The binder covered a surface of an autophagy-related protein from Sar where hydrophobic side chains from a strand and its neighboring helices lay among lysines and an arginine. All structures and binding effects described here were predicted by computation, and none was measured.

Target sequence: MPSLKDEVSFENRVAETHKIRSKYPNRIPVVCERANRSNLPIIEKKKFLVPMNMLVGEFKFILHQHINQSAYGSNMKLFRERTIYLFVNNIVPKTGLLMQDLYEMYKDEDGYLYMEYSCESCLG

Starting binder sequence: SDAEILREIEEGIPVIAAFLEREAREEGEEDENWGFHPTLARVLAQHFRHHPEFMRRFRAVVAAIEAGESDRAIELLDELIDFGLELLKEEARQ

Modelled complex:
């Protein structure tokens, strides 16, 4: 599945994040995409403006429910019973960190924080 | 009943989402994919559907939208989300 980096040039991604950060300084731009090996549903909305003071654990909870809702018409019971792992820089971030902390530590050069979700505890 | 509350949420979330899409269009915003508020509202409402104060606030947001009170609806939605996130933080401390 093509990622945002495959579909949008670096220059355009920088322009996007610069505009967003100027307009919403208390939000961070997050791109969350499915890991290639996962059979979880692909969520339609992958770009999120996340409050910078949100805990990583809160974001995980919200995303988990969102992915579950995306699977609602197919196999909702199956997905609700699975652990969904959220990765940044190929690691599972500590749930007690703030999203702002992750942004400062792991933001891409284009200004986005890239994360992946999977049903497996390691990306490969 | 639980089913009735869940149906109320399922009916109210599209009202909130459509409202925010109209507000974004009027301000000339180009990327509808940035909409995190309807997702937050849906997840928090489903989780706290048995919390009476949360549901009062949820209903107030929908009512303000339906009354055409746009500035008030935005304020109430931001307050609802902040309230729900604070409730989640309290659960994490338990």

In the starting model of this 94-residue minibinder, helix 2 supplied most of the interface. Its Trp34 lay against a target patch that included Ile20, Phe48, Leu49 and Tyr112, while its Phe36, Leu40 and Val43 covered a second patch around target Met54 and Ile62. Each round tested a mutation against the best design so far, the parent sequence.

## Round 1: E23Y

The mutation E23Y, in helix 1, was predicted to be beneficial and entered the parent sequence. Glu23 had made no stable contact, and the tyrosine only grazed target Lys23 and Tyr24, while binder Glu30 came near the like charge of target Glu16. These contacts did not explain the gain.

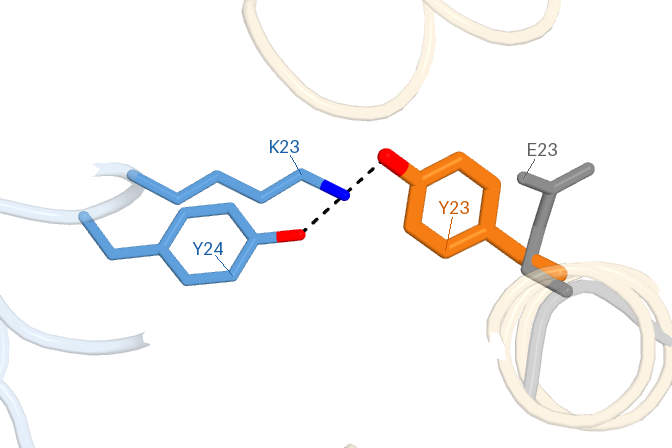
E23Y near target Lys23 and Tyr24 (blue), with the old side chain (gray) overlaid on the pose of the new one (orange). The close-ups each come from a single predicted structure, whose polar contacts are dashed; some don't hold up in repeat predictions, and the text doesn't count them.

## Round 2: K89R

In helix 4, K89R was predicted to be neutral and was not retained. Arginine kept the lysine's hydrogen bond to the backbone of target Asn53, and added packing against target Leu55 and a salt bridge to Glu58. The cost of desolvating and ordering a long charged side chain may have offset these additions.

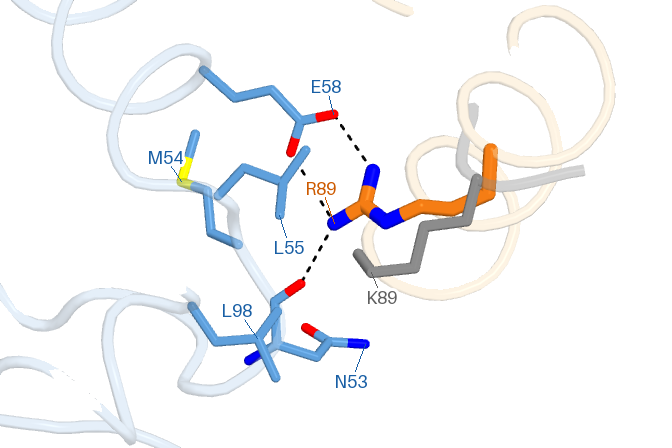
K89R with target Asn53, Met54, Leu55, Glu58 and Leu98.

## Round 3: I81E

The calculation favored I81E, also in helix 4, and it joined E23Y in the parent sequence. Isoleucine had only brushed target Arg27 and Pro51, whereas glutamate formed a salt bridge with Arg27. Charge pairing probably accounted for the gain, although binder Thr39 also moved from target His66 to Ile62.

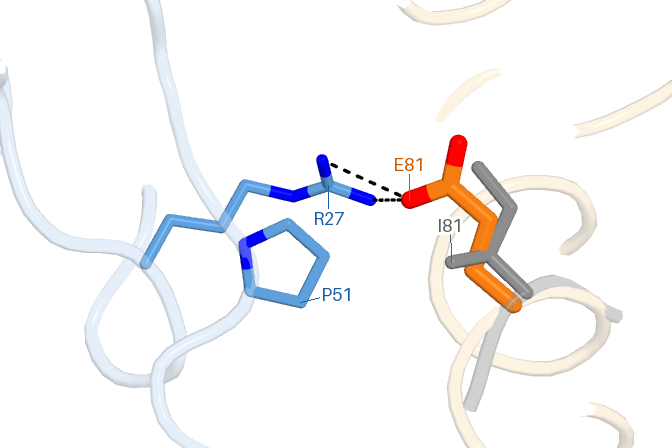
I81E beside target Arg27 and Pro51.

## Round 4: E27Y

A large predicted loss followed E27Y in helix 1, and the mutation was discarded. Glu27 had formed a salt bridge with target Lys23 and a backbone hydrogen bond to target Lys19. The variant could not be placed reliably on the target, so removal of the charge pair was only a plausible cause.

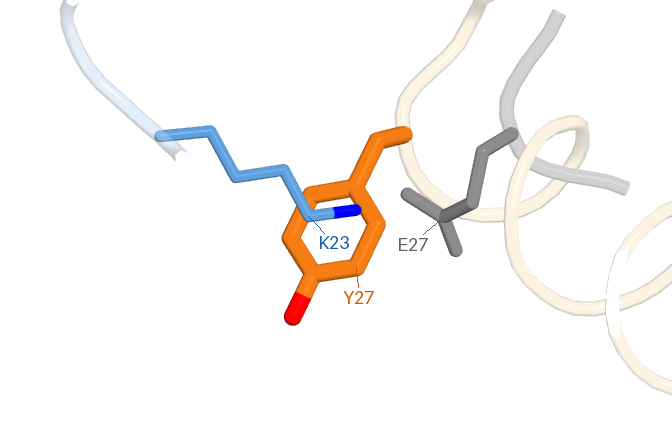
E27Y with target Lys23.

## Round 5: H37Y

H37Y, in helix 2, was strongly disfavored by the calculation and was rejected. Histidine had hydrogen-bonded to target Arg27 and the backbone of target Leu49. Tyrosine still bonded to Arg27 and rested against it, but the link to Leu49 disappeared and the binder shifted. The longer side chain presumably could not meet the strand in the same geometry.

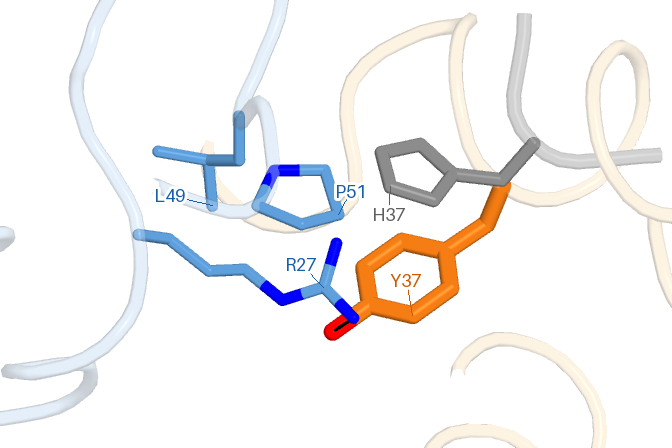
H37Y among target Arg27, Leu49 and Pro51.

## Round 6: E27W

Back in helix 1, E27W was expected to reduce affinity sharply and was not kept. Tryptophan lay against target Lys23 but could not replace the salt bridge, and a hydrogen bond that the parent's Tyr23 now made to target Tyr24 was also lost. Together with E27Y, this suggested that an aromatic ring was a poor substitute for negative charge here.

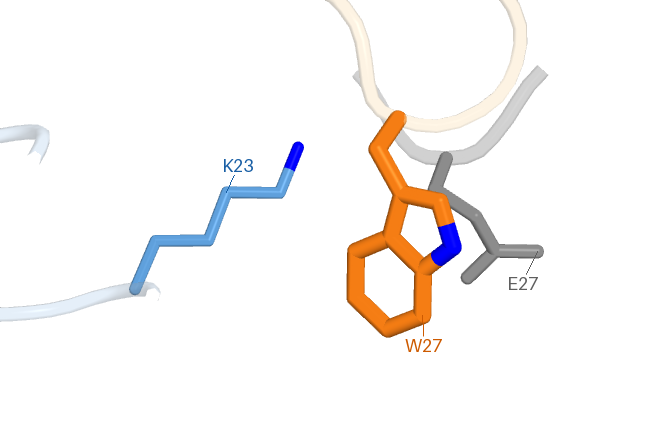
E27W beside target Lys23, with the old binder overlaid on the new pose.

## Round 7: E86M

The helix 4 mutation E86M was predicted to be highly deleterious, leaving the parent sequence unchanged. Glutamate had scarcely reached target Asn53, and methionine found no lasting partner, so local contacts did not account for the size of the loss. The binder did shift, its Trp34 leaving target Tyr24 and Arg27 for Ile20 and Pro29.

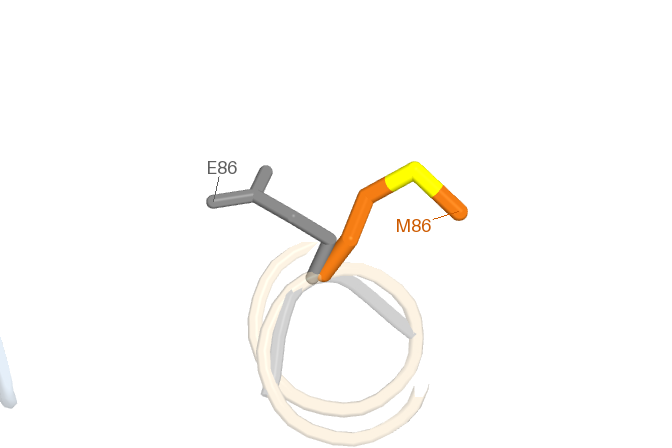
E86M, with the old binder overlaid on the new pose and no target residue near enough to draw.

## Round 8: G35S

G35S, in helix 2, gave a large predicted loss and was set aside. The glycine backbone had hydrogen-bonded to target His66, whereas serine lacked this bond and only skimmed target Lys45, Lys47 and Phe48 in an altered pose. Even a small side chain may have been incompatible with the local backbone arrangement.

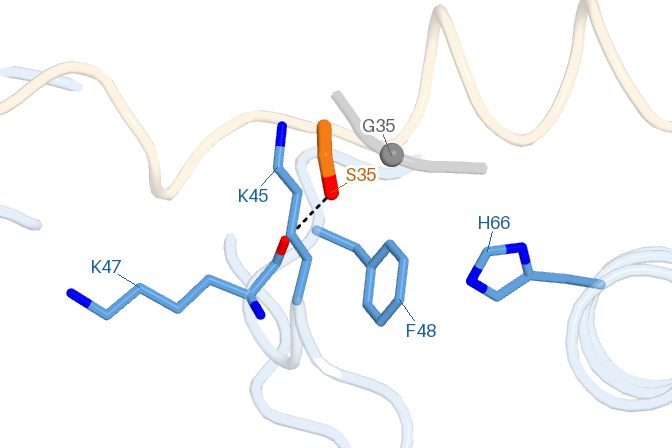
G35S with target Lys45, Lys47, Phe48 and His66.

## Round 9: W34E

The calculation heavily disfavored W34E in helix 2, and tryptophan stayed. In the parent, its ring had rested on target Tyr24, Arg27 and Leu49, while the glutamate variant yielded no dependable model of the complex. A short, charged side chain was probably unable to cover this partly hydrophobic surface.

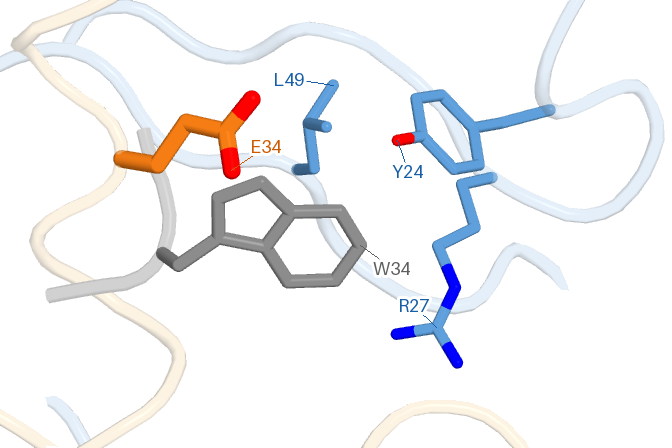
W34E with target Tyr24, Arg27 and Leu49.

## Round 10: N33D

In the loop before helix 2, N33D was expected to reduce affinity greatly and was dropped. Asn33 had lain against target Leu49 and shared a main-chain hydrogen bond with it. Aspartate instead formed a salt bridge with target Lys45, and the pose changed. Since the two side chains are similar in size, the new charge may have drawn the loop out of its backbone pairing.

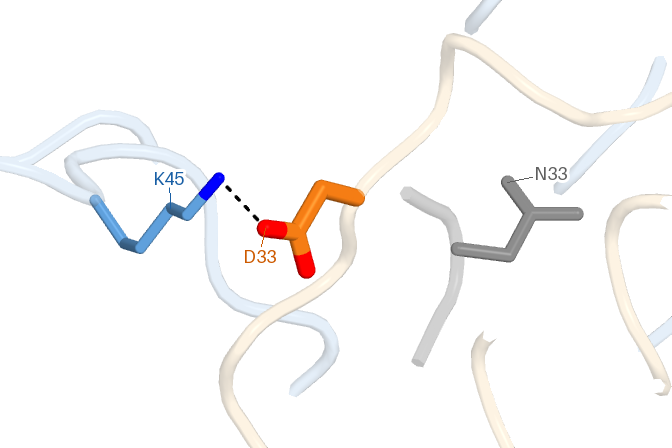
N33D near target Lys45, with the old binder superposed on the new pose.

## Round 11: N33E

At the same loop position, N33E was predicted to be strongly deleterious and was not adopted. Glutamate made only glancing contact with target Lys45, the backbone bond to target Leu49 vanished, and the binder again moved. Acids of both lengths thus appeared to disturb the way this loop met the strand.

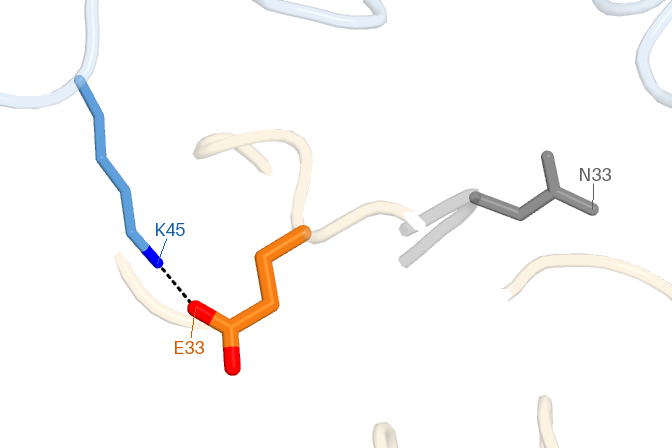
N33E near target Lys45, with the old binder superposed on the new pose.

## Round 12: L40V

L40V, in helix 2, produced a large predicted loss, so leucine was retained. Leucine had spanned target Met54 and Ile62, but valine reached only Ile62 in a displaced pose. Its shorter reach, perhaps combined with its lower helix propensity, likely left this hydrophobic patch less well covered.

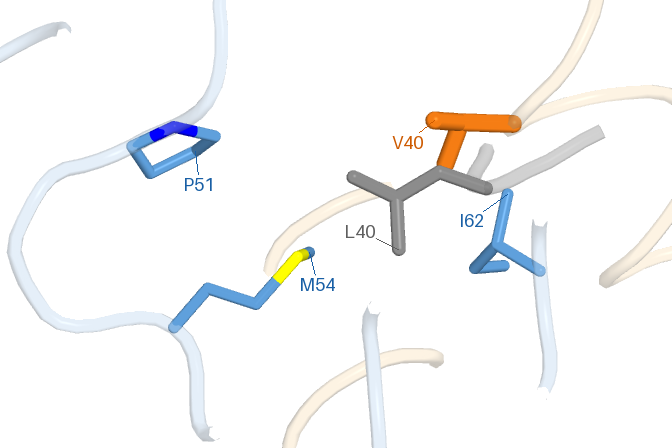
L40V with target Pro51, Met54 and Ile62.

## Round 13: E32F

The loop mutation E32F was expected to enhance affinity greatly and was added to the parent sequence. Glutamate had made only marginal contact with target Glu44, Lys46 and Lys47. Phenylalanine settled against target Glu16, Ile20, Lys47, Phe48, Leu49 and Tyr112, much the same patch that binder Trp34 had occupied in the starting model but had since largely vacated. Burying a ring there probably drove the gain. Binder Glu29 also gained packing against target Ile20 and Lys23, while Trp34 lost its contact with target Arg27.

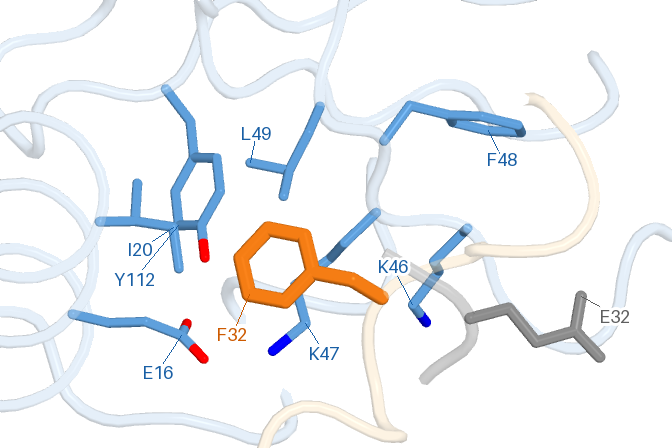
E32F among target Glu16, Ile20, Lys46, Lys47, Phe48, Leu49 and Tyr112.

## Round 14: E27D

E27D, in helix 1, was expected to leave affinity about the same and was not carried forward. Aspartate preserved the salt bridge with target Lys23, although binder Tyr23 lost its hydrogen bond to target Tyr24. Set beside the two aromatic variants, this implied that charge mattered more than exact length at position 27.

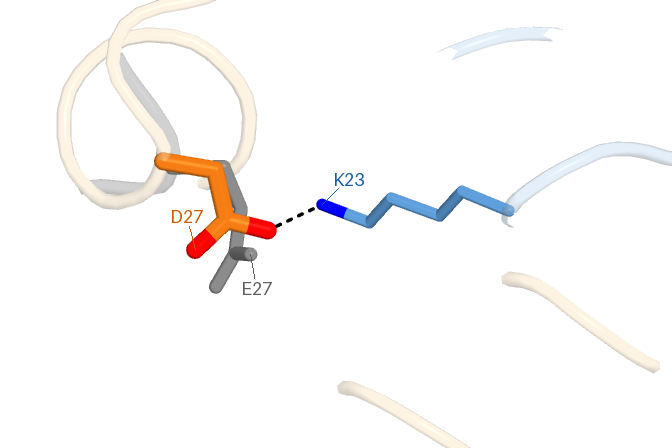
E27D with target Lys23.

## Round 15: D78E

The calculation neither favored nor disfavored D78E in helix 4, and the parent sequence stood. Glutamate kept the packing and backbone hydrogen bond to target Arg27 but lost the salt bridge. That bridge may have been dispensable because binder Glu81 also paired with this arginine.

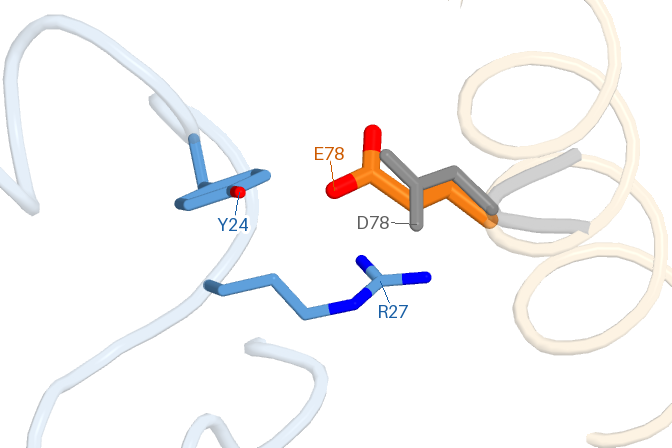
D78E beside target Tyr24 and Arg27.

## Round 16: D78F

At the same position, D78F was predicted to be neutral and was not taken up. Phenylalanine gave up the salt bridge, retained the backbone bond to target Arg27, and lay against both Arg27 and target Tyr24. Position 78 therefore seemed tolerant, perhaps because its backbone bond survived each change of side chain.

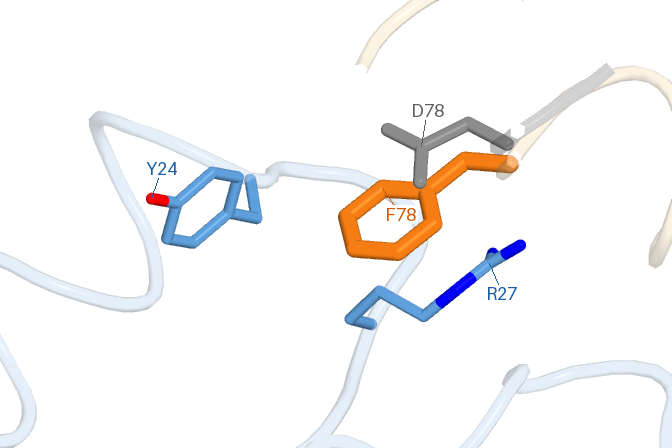
D78F beside target Tyr24 and Arg27.

## The resulting design

The best design combined E23Y, I81E and E32F. It showed a large predicted gain over the start, and its interface was modelled with confidence.

Final binder sequence: SDAEILREIEEGIPVIAAFLERYAREEGEEDFNWGFHPTLARVLAQHFRHHPEFMRRFRAVVAAIEAGESDRAIELLDELEDFGLELLKEEARQ

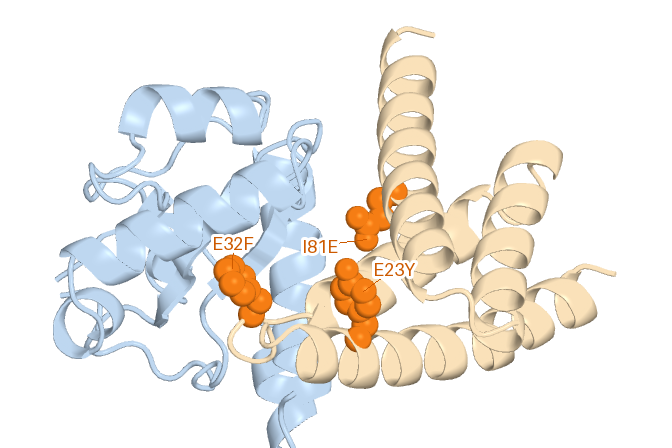
The final complex, with the target in pale blue, the binder in pale orange and the side chains from E23Y, E32F and I81E as orange spheres.

The predictions favored a binder that covered both hydrophobic patches. An aromatic ring at binder position 32 suited the patch around target Ile20, Leu49 and Tyr112, with the binder's Trp34 alongside on target Tyr24 and Leu49. Binder Phe36, Leu40 and Val43 covered the patch around target Met54 and Ile62; of these only position 40 was varied, and leucine was much preferred to valine. Around this core, the calculation favored acids at binder positions 27 and 81, facing target Lys23 and Arg27, and tyrosine at 23, which hydrogen-bonded to target Tyr24 in the final model. It also preferred to keep binder Asn33, Gly35 and His37, whose hydrogen bonds involved backbone atoms and probably required precise geometry.

The changes to avoid, according to the predictions, were aromatic rings at binder position 27, acids at 33 or 34, serine at 35, tyrosine at 37, valine at 40 and, for unclear reasons, methionine at 86. Extra side-chain contacts at positions 78 and 89 brought no predicted gain.